# Shaping a nanobody against tRNA-specific adenosine deaminase

The target is tRNA-specific adenosine deaminase, an enzyme that converts adenosine to inosine in transfer RNA. The site combines a helix, which carries both acidic and hydrophobic side chains, with neighbouring loops. All structures and binding effects described here are computed predictions, not laboratory measurements.

Target sequence: MRNAGRREAGSGKRPRPGSPADEAGIAAALEEARKAASIGEVPVGAVVFRDGVVVVRAHNESVTRRDPTAHAELLALQQALSLLRTDRLNDCTLYVTLEPCAQCAGAIVLAKVGRVVFGAYDPKAGMGGSVGDVLRHPQLNHRPEVVAGMREEECGDLLAEFFRARR

Starting nanobody: EVQLLESGGGEVQPGGSLRLSCAASGFPISIGSMHWYRQAPGKQREWVSTIYSNGEIKYAESVKGRFTISRDNAKNTLYLQMSSLRAEDTAVYYCARRFYFGGDPYVWGQGTLVTVKP

Structure prediction before any mutation:
């Protein structure tokens, strides 16, 4: 992971906030969220991009797996680490439709994710600023770049419709 | 507890101005989107304006150019500056925050009445 100093290590630039790459990433995460909704899962989707290319896609599976920890972000990160055969995702962007909770924010920090883009804020459990901020905690040993609020309204509408229907 | 308290409503002549305030407690107003809605007598609640977490602002076409949304993070307060008021702007005005986890996707304030009189 170290000899990125060779010339091909002219790694692509990280996307700028709101760039076409970020729009593509959050759109892909939204597609995963809609898949989750269609099968009765909380509609949260997550994708991992590297160099503008999709590495993995996941959505919430907590109902399917009977596992409250099976969140879209956690599943996406685990798959990306396995697929890329690495213990660090510092050259990746995670796109997720909902602000990461404490579990997923912790996983993002542990996996050294370079960049996180999230859609809707989670006023109940979000740790990207809503309830607290694990993503950018000053005493932790890693802080991803964070872009919040990408397609916030659409990401939120999907959640709101899901929970309204379940009352 | 999350609370939203609107104020600043009242009676105004056509062409006049009012500033509505929405004092928020229980969460930082800088986090997430904040919204203004209004409800005229006998009508459905309609969207007026939104300020997003990234600072982007949108307005309903009927108020664009006349209304300005803003927030003061230090005072934890959302504002709606209304100018060039018209009779059709008469309504109860509500501020709102998204909250997805109940039957209602928003947390609402109690509302403040704006009346535009001839």
């Amino acid at each position: 992971m170290r000899n990125a100093g060779r010339r091909e290590a002219g790694s692509g630039k990280r996307p700028r906030p709101g760039s076409p790459a970020d729009e593509a990433g959050i759109a892909a995460a939204l597609e995963e969220a809609r898949k989750a909704a269609s099968i009765g899962e909380v509609p949260v989707g997550a994708v991992v991009f590297r160099d503008g290319v999709v590495v993995v896609r996941a959505h919430n599976e907590s109902v399917t797996r009977r596992d409250p920890t099976a969140h879209a972000e956690l599943l996406a990160l685990q798959q990306a680490l396995s697929l890329l055969r690495t213990d660090r995702l510092n050259d990746c962007t995670l796109y997720v439709t909902l602000e990461p909770c404490a579990q997923c924010a912790g996983a993002i920090v542990l996996a050294k994710v370079g960049r996180v883009v999230f859609g809707a804020y989670d006023p109940k459990a979000g740790m990207g600023g809503s309830v607290g901020d694990v993503l950018r905690h000053p005493q932790l040993n890693h802080r991803p770049e964070v872009v919040a609020g990408m397609r916030e309204e659409e990401c939120g509408d999907l959640l709101a419709e899901f929970f309204r229907a379940r009352r | 507890e999350v609370q939203l308290l609107e104020s600043g409503g009242g009676e105004v002549q056509p062409g006049g101005s009012l500033r509505l305030s929405c004092a928020a407690s229980g969460f930082p107003i800088s986090i997430g989107s904040m919204h203004w809605y209004r409800q005229a007598p006998g009508k459905q609640r309609e969207w007026v304006s939104t300020i997003y977490s990234n600072g982007e602002i949108k307005y309903a076409e009927s108020v664009k150019g006349r209304f300005t949304i803003s927030r003061d993070n230090a005072k934890n307060t959302l504002y709606l500056q209304m100018s060039s008021l018209r009779a059709e702007d008469t309504a109860v005005y509500y501020c709102a925050r998204r909250f997805y986890f109940g039957g209602d996707p928003y947390v609402w304030g109690q509302g403040t009445l704006v009346t535009v009189k001839p």

Numbering runs sequentially along each chain, without an antibody scheme. All mutations are in the 118-residue binder, and any higher number belongs to the target.

The binder's first two binding loops, CDR1 and CDR2, meet target Y121 and the acidic pair E152 and E153. Its third, CDR3, lays aromatic rings between the helix and the loop around target P123. Each mutant is built on the running best and compared with it.

## CDR3 between helix and loop

The first mutant combines R to S at position 98 with F to E at position 101. R98 forms a salt bridge with target D157 and a hydrogen bond to the backbone of G156, while F101 rests against D122, P123, K124 and F163. The predicted effect is strongly negative, and the binder cannot be placed reliably. Losing a positive charge and adding a negative one probably suits the acidic helix poorly.

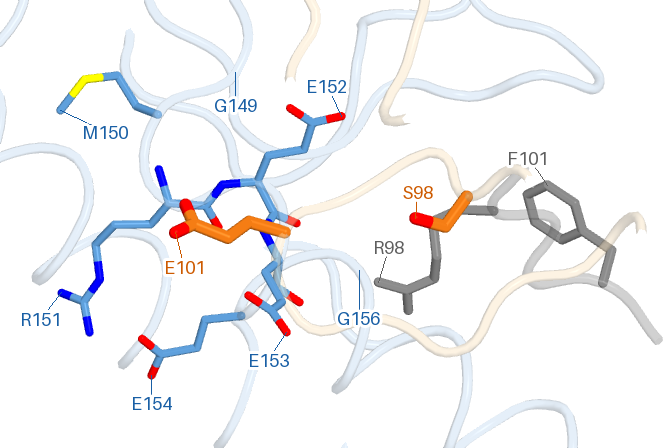
Binder R98 to S and F101 to E are overlaid on the earlier pose near target E152, E153 and G156, with old side chains gray, new ones orange and target residues blue. These views use one predicted model apiece and draw its polar contacts as dashes; only those that persist from model to model count as bonds in the text.

Next come S to G at position 33, F to L at position 101 and G to E at position 102. S33 hydrogen-bonds to target E152, F101 covers the patch around P123, and G102 grazes F163 and R164. Here the predicted effect is negative. The pose is uncertain, though the lost hydroxyl and ring may both matter.

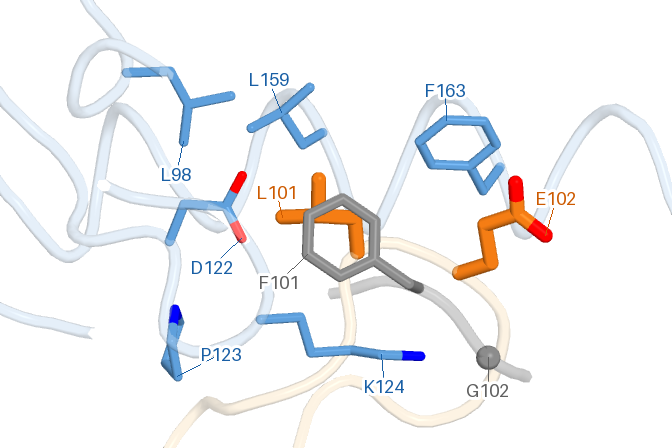
Binder F101 to L and G102 to E appear with target P123, K124 and F163.

F to Y at position 99 adds a hydroxyl to a ring lying against target P123. The predicted effect is positive, making this the running best. Y99 keeps the same contact, while binder S53 gains a backbone hydrogen bond to target E152 and S33 loses its side-chain bond there. These small shifts do not clearly explain the gain.

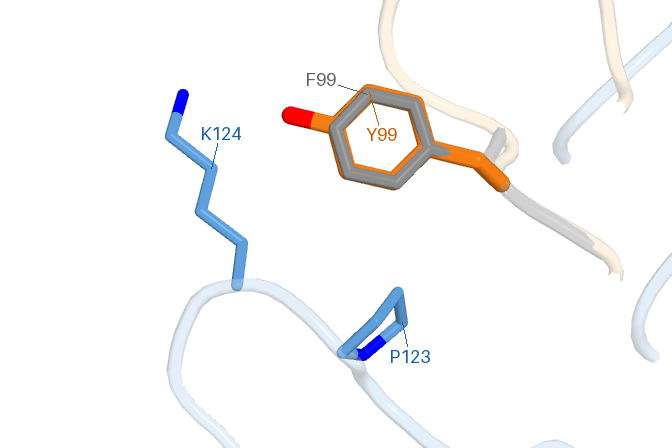
Binder F99 to Y sits beside target P123 and K124.

Another mutant carries I to V at position 29, Y to F at position 99 and P to G at position 105. I29 has no lasting target contact, Y99 meets P123, and P105 brushes A160 and R164. Its predicted effect is negative. F99 still meets P123, but the hydrogen bonds to E152 revert and binder Y100 loses contact with P123. Undoing the tyrosine probably contributes, and glycine may loosen the loop.

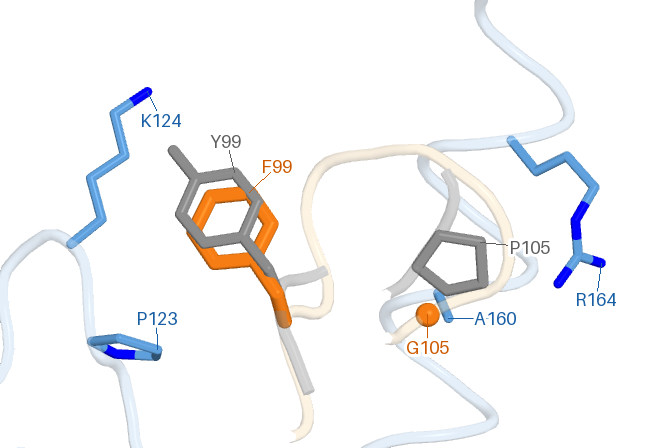
Binder Y99 to F and P105 to G are drawn with target P123, A160 and R164.

On its own, F to S at position 101 removes the ring that spans target D122, P123, K124 and F163. This has a negative predicted effect. S101 instead hydrogen-bonds to the backbone of E153, and binder Y100 trades P123 and A160 for target L98 and F163. The binder appears to shift, suggesting that the phenylalanine holds CDR3 in place.

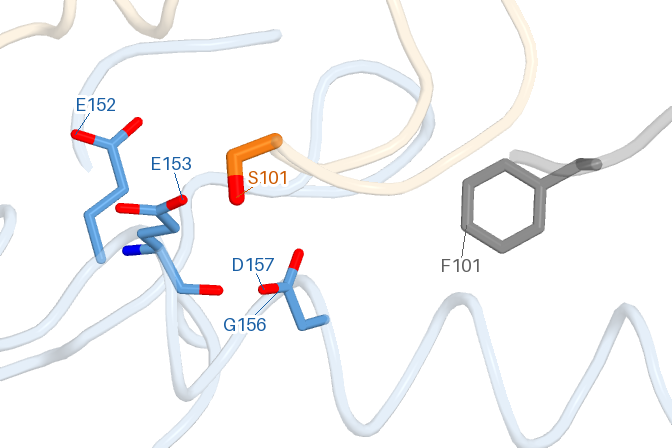
Binder F101 to S appears near target E153 and D157, with the old binder overlaid on the new pose.

## Around target Y121 and the CDR3 flanks

G to V at position 32 comes paired with G to D at position 103. Both glycines make only glancing contact, G32 with target Y121 and E152, and G103 with R167. The predicted effect is sharply negative, with no dependable pose. Valine may crowd the interface, or either loop may need glycine's backbone freedom.

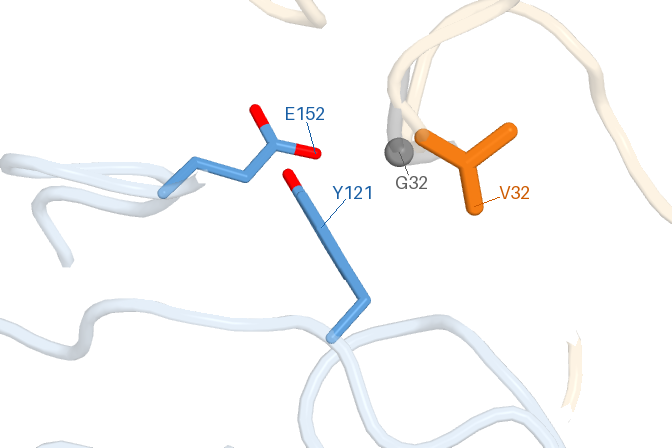
Binder G32 to V is overlaid on the earlier pose beside target Y121 and E152.

The next pair is S to H at position 53 and F to Y at position 101. S53 touches target Y121 and hydrogen-bonds to E152, while F101 reaches from the P123 loop to F163. Together they have a strongly negative predicted effect and leave the pose unresolved. Histidine may be too bulky, and the added hydroxyl may also fit poorly.

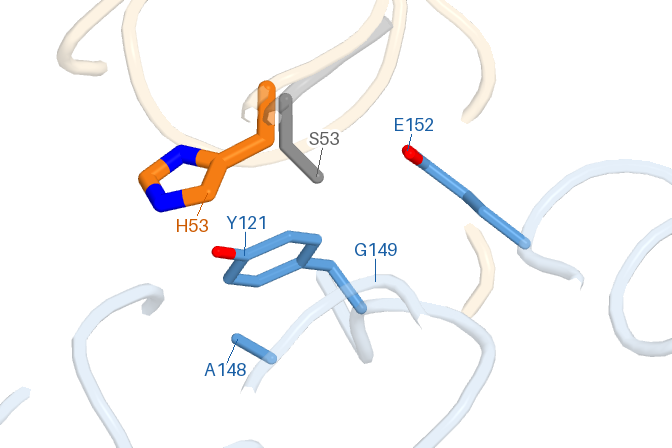
Binder S53 to H is overlaid on the earlier pose near target Y121, G149 and E152.

All three loops change with G to Y at position 32, Y to F at position 52 and R to Y at position 98. G32 skims target Y121 and E152, Y52 hydrogen-bonds to E153, and R98 pairs with D157. The predicted effect is heavily negative. No trustworthy pose emerges, plausibly because polar links to the helix vanish as bulk arrives at position 32.

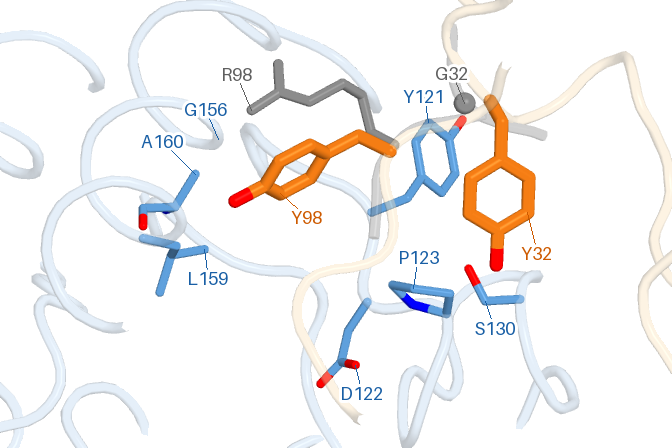
Binder R98 to Y and G32 to Y are overlaid on the earlier pose near target Y121, P123 and G156.

Then come I to M at position 31, G to L at position 32 and G to A at position 103. I31 nestles against target Y121, G129 and S130, whereas the glycines scarcely reach the target. The predicted effect is very negative, and placement is uncertain. Each mutant that enlarges G32 fares badly, hinting at limited room, though none isolates that change.

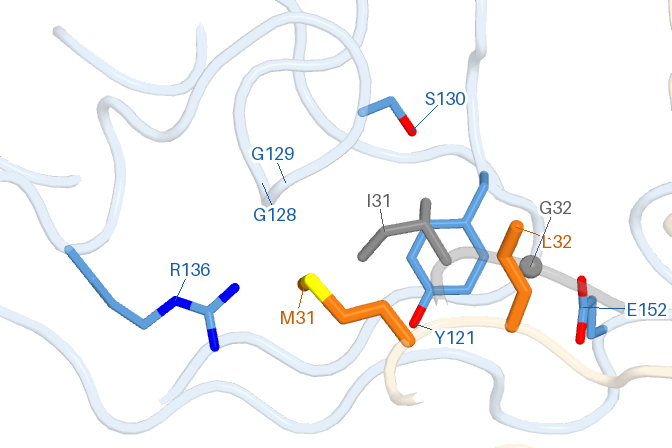
Binder I31 to M and G32 to L appear with target Y121, G129 and S130.

I to Y at position 31 joins R to K at position 98 and Y to F at position 99. The old residues contact the target's Y121 patch, D157 and P123, respectively. A large negative predicted effect follows, without a reliable pose. Lysine keeps the charge but may miss arginine's hydrogen-bond geometry, although the other mutations could equally be responsible.

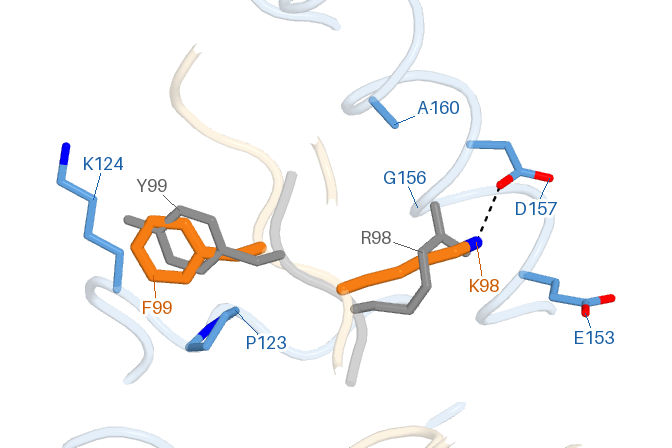
Binder R98 to K and Y99 to F are shown with target P123, G156 and D157.

Another combination is I to L at position 31, G to D at position 102 and D to L at position 104. I31 lies against target Y121, G129 and S130, G102 has no stable partner, and D104 grazes R167. The predicted effect is positive, and all three enter the running best. L31 retains Y121 and G129, L104 makes no persistent contact, and D102 forms a salt bridge with target K124. That charge pair is a plausible, unproven source of the gain.

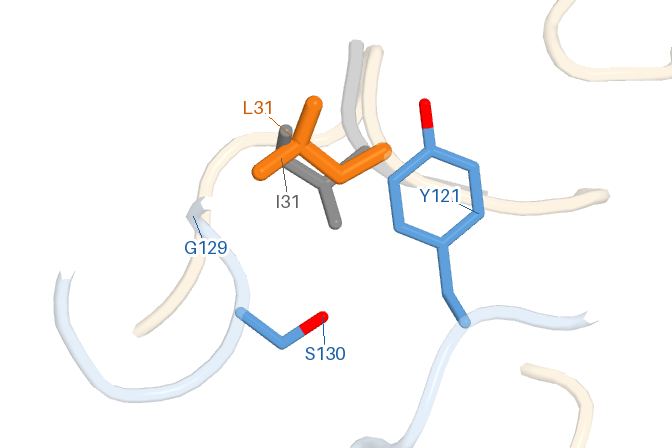
Binder I31 to L faces target Y121, G129 and S130.

## The aromatic cluster and the acidic helix

Y to F at position 99 and F to L at position 101 alter two rings touching target P123, with F101 also reaching F163. Their predicted effect is strongly negative, leaving no clear pose. Leucine probably covers this patch less well, compounding the loss of the hydroxyl at position 99.

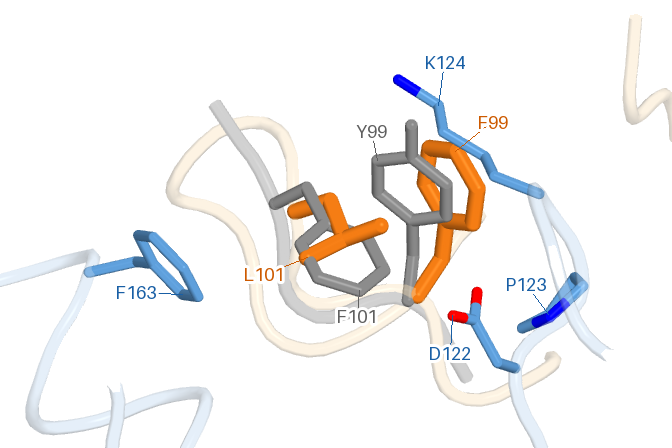
Binder F101 to L and Y99 to F appear with target P123, K124 and F163.

S to I at position 53 accompanies Y to L at position 100. S53 hydrogen-bonds to target E152, and Y100 sits among A120, P123, G156, L159 and A160. The predicted effect is markedly negative, and the binder's position is unresolved. Isoleucine lacks serine's hydroxyl, and leucine may underfill the space between loop and helix.

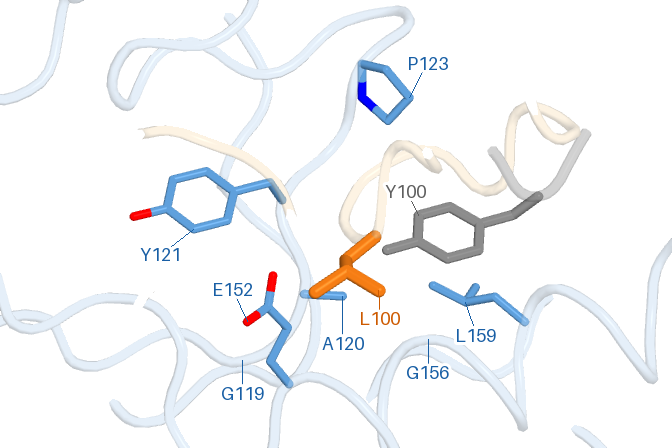
Binder Y100 to L is overlaid on the earlier pose near target A120, P123 and L159.

Within CDR1, P to A at position 28 comes with S to M at position 33. P28 brushes target G129, and S33 has a backbone hydrogen bond to E152. With a positive predicted effect, this becomes the running best. A28 makes no regular contact, but M33 lies along E152 and E153. Binder Y52 gains contact with E152, while binder K58 loses its salt bridge to E153. Methionine may help by covering the glutamates' nonpolar stems.

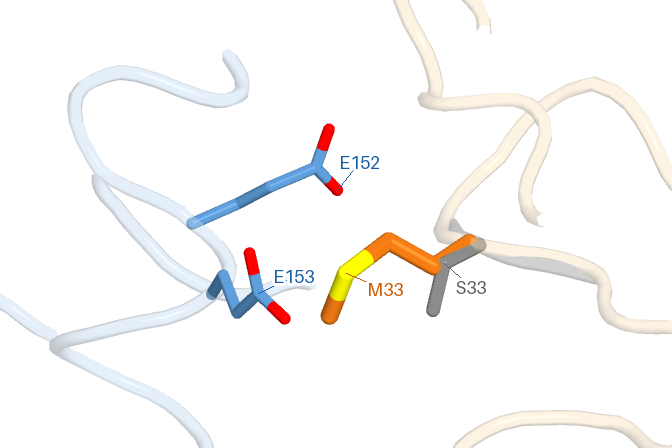
Binder S33 to M lies beside target E152 and E153.

Y to F at position 52 and R to L at position 98 remove the groups that bond to target E153 and D157. The predicted effect is strongly negative. F52 still touches both glutamates, L98 of the binder meets G156 and A160, and K58 regains its salt bridge. These contacts apparently cannot replace the two lost polar links.

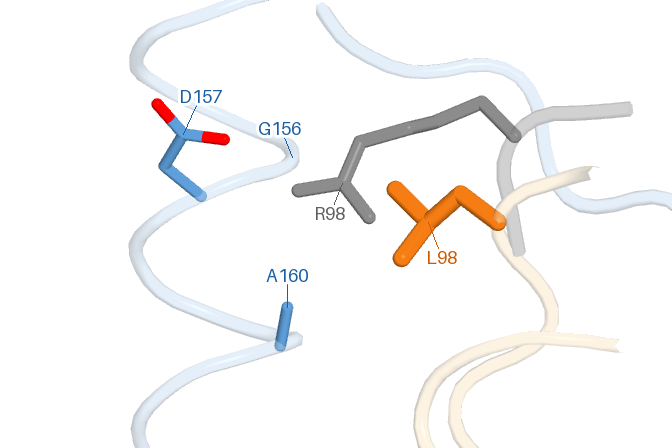
Binder R98 to L is drawn with target G156, D157 and A160.

The following mutant has L to G at position 31, Y to W at position 100 and F to G at position 101. L31 touches target Y121 and G129, while both rings bridge P123 and the helix. Its predicted effect is deeply negative. W100 contacts target L98, A120, G156, L159 and F163, but the glycines hardly touch anything. The larger ring probably cannot offset two missing side chains.

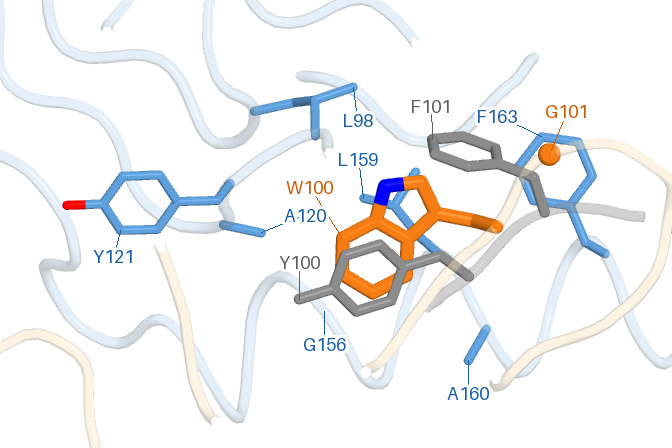
Binder Y100 to W and F101 to G appear with target L98, A120, L159 and F163.

L to I at position 31 and Y to R at position 99 change residues resting on target Y121 and P123, respectively. The predicted effect is negative by a wide margin. I31 touches Y121 and S130, but R99 only grazes A160. Binder R97 loses contact with P123, and D102 loses its salt bridge to K124. Since earlier running bests carry isoleucine, arginine is the likelier cause.

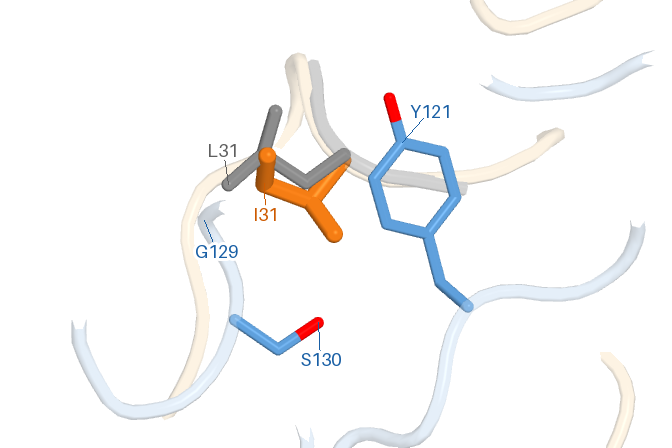
Binder L31 to I is shown against target Y121, G129 and S130.

## What this target wants

The overall best is the mutant that introduces A28 and M33, and it also carries L31, Y99, D102 and L104. Relative to the start, the predicted effect is strongly positive, and the interface is modelled with confidence.

Final nanobody: EVQLLESGGGEVQPGGSLRLSCAASGFAISLGMMHWYRQAPGKQREWVSTIYSNGEIKYAESVKGRFTISRDNAKNTLYLQMSSLRAEDTAVYYCARRYYFDGLPYVWGQGTLVTVKP

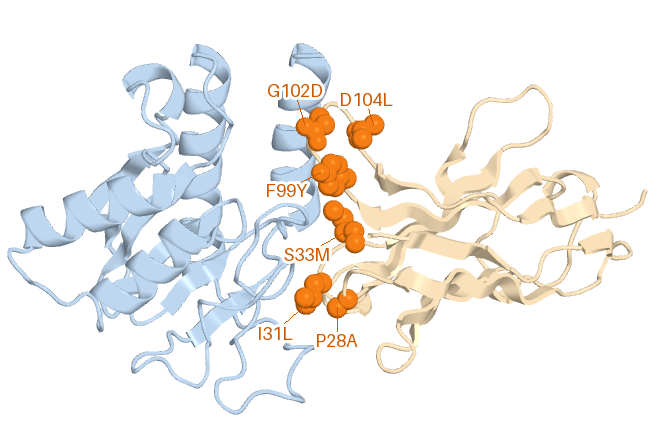
The whole final complex shows the target in pale blue and the binder in pale orange, with side chains that differ from the start as orange spheres.

The predictions favor an aromatic CDR3 around target P123: tyrosine at position 99, tyrosine at 100 reaching the helix, and phenylalanine at 101 extending to F163. Single mutations support the choices at 99 and 101, while the other preferences are inferred from combinations. Complementary charges flank the rings, with binder R98 facing target D157 and binder D102 facing K124.

In the other loops, they favor an aliphatic side chain such as leucine at position 31 against target Y121, methionine at 33 along the glutamates, and the hydroxyls of Y52 and S53 bonding to E153 and E152. They argue against adding bulk at 32 or 53, replacing R98, or removing the CDR3 rings at 99 to 101.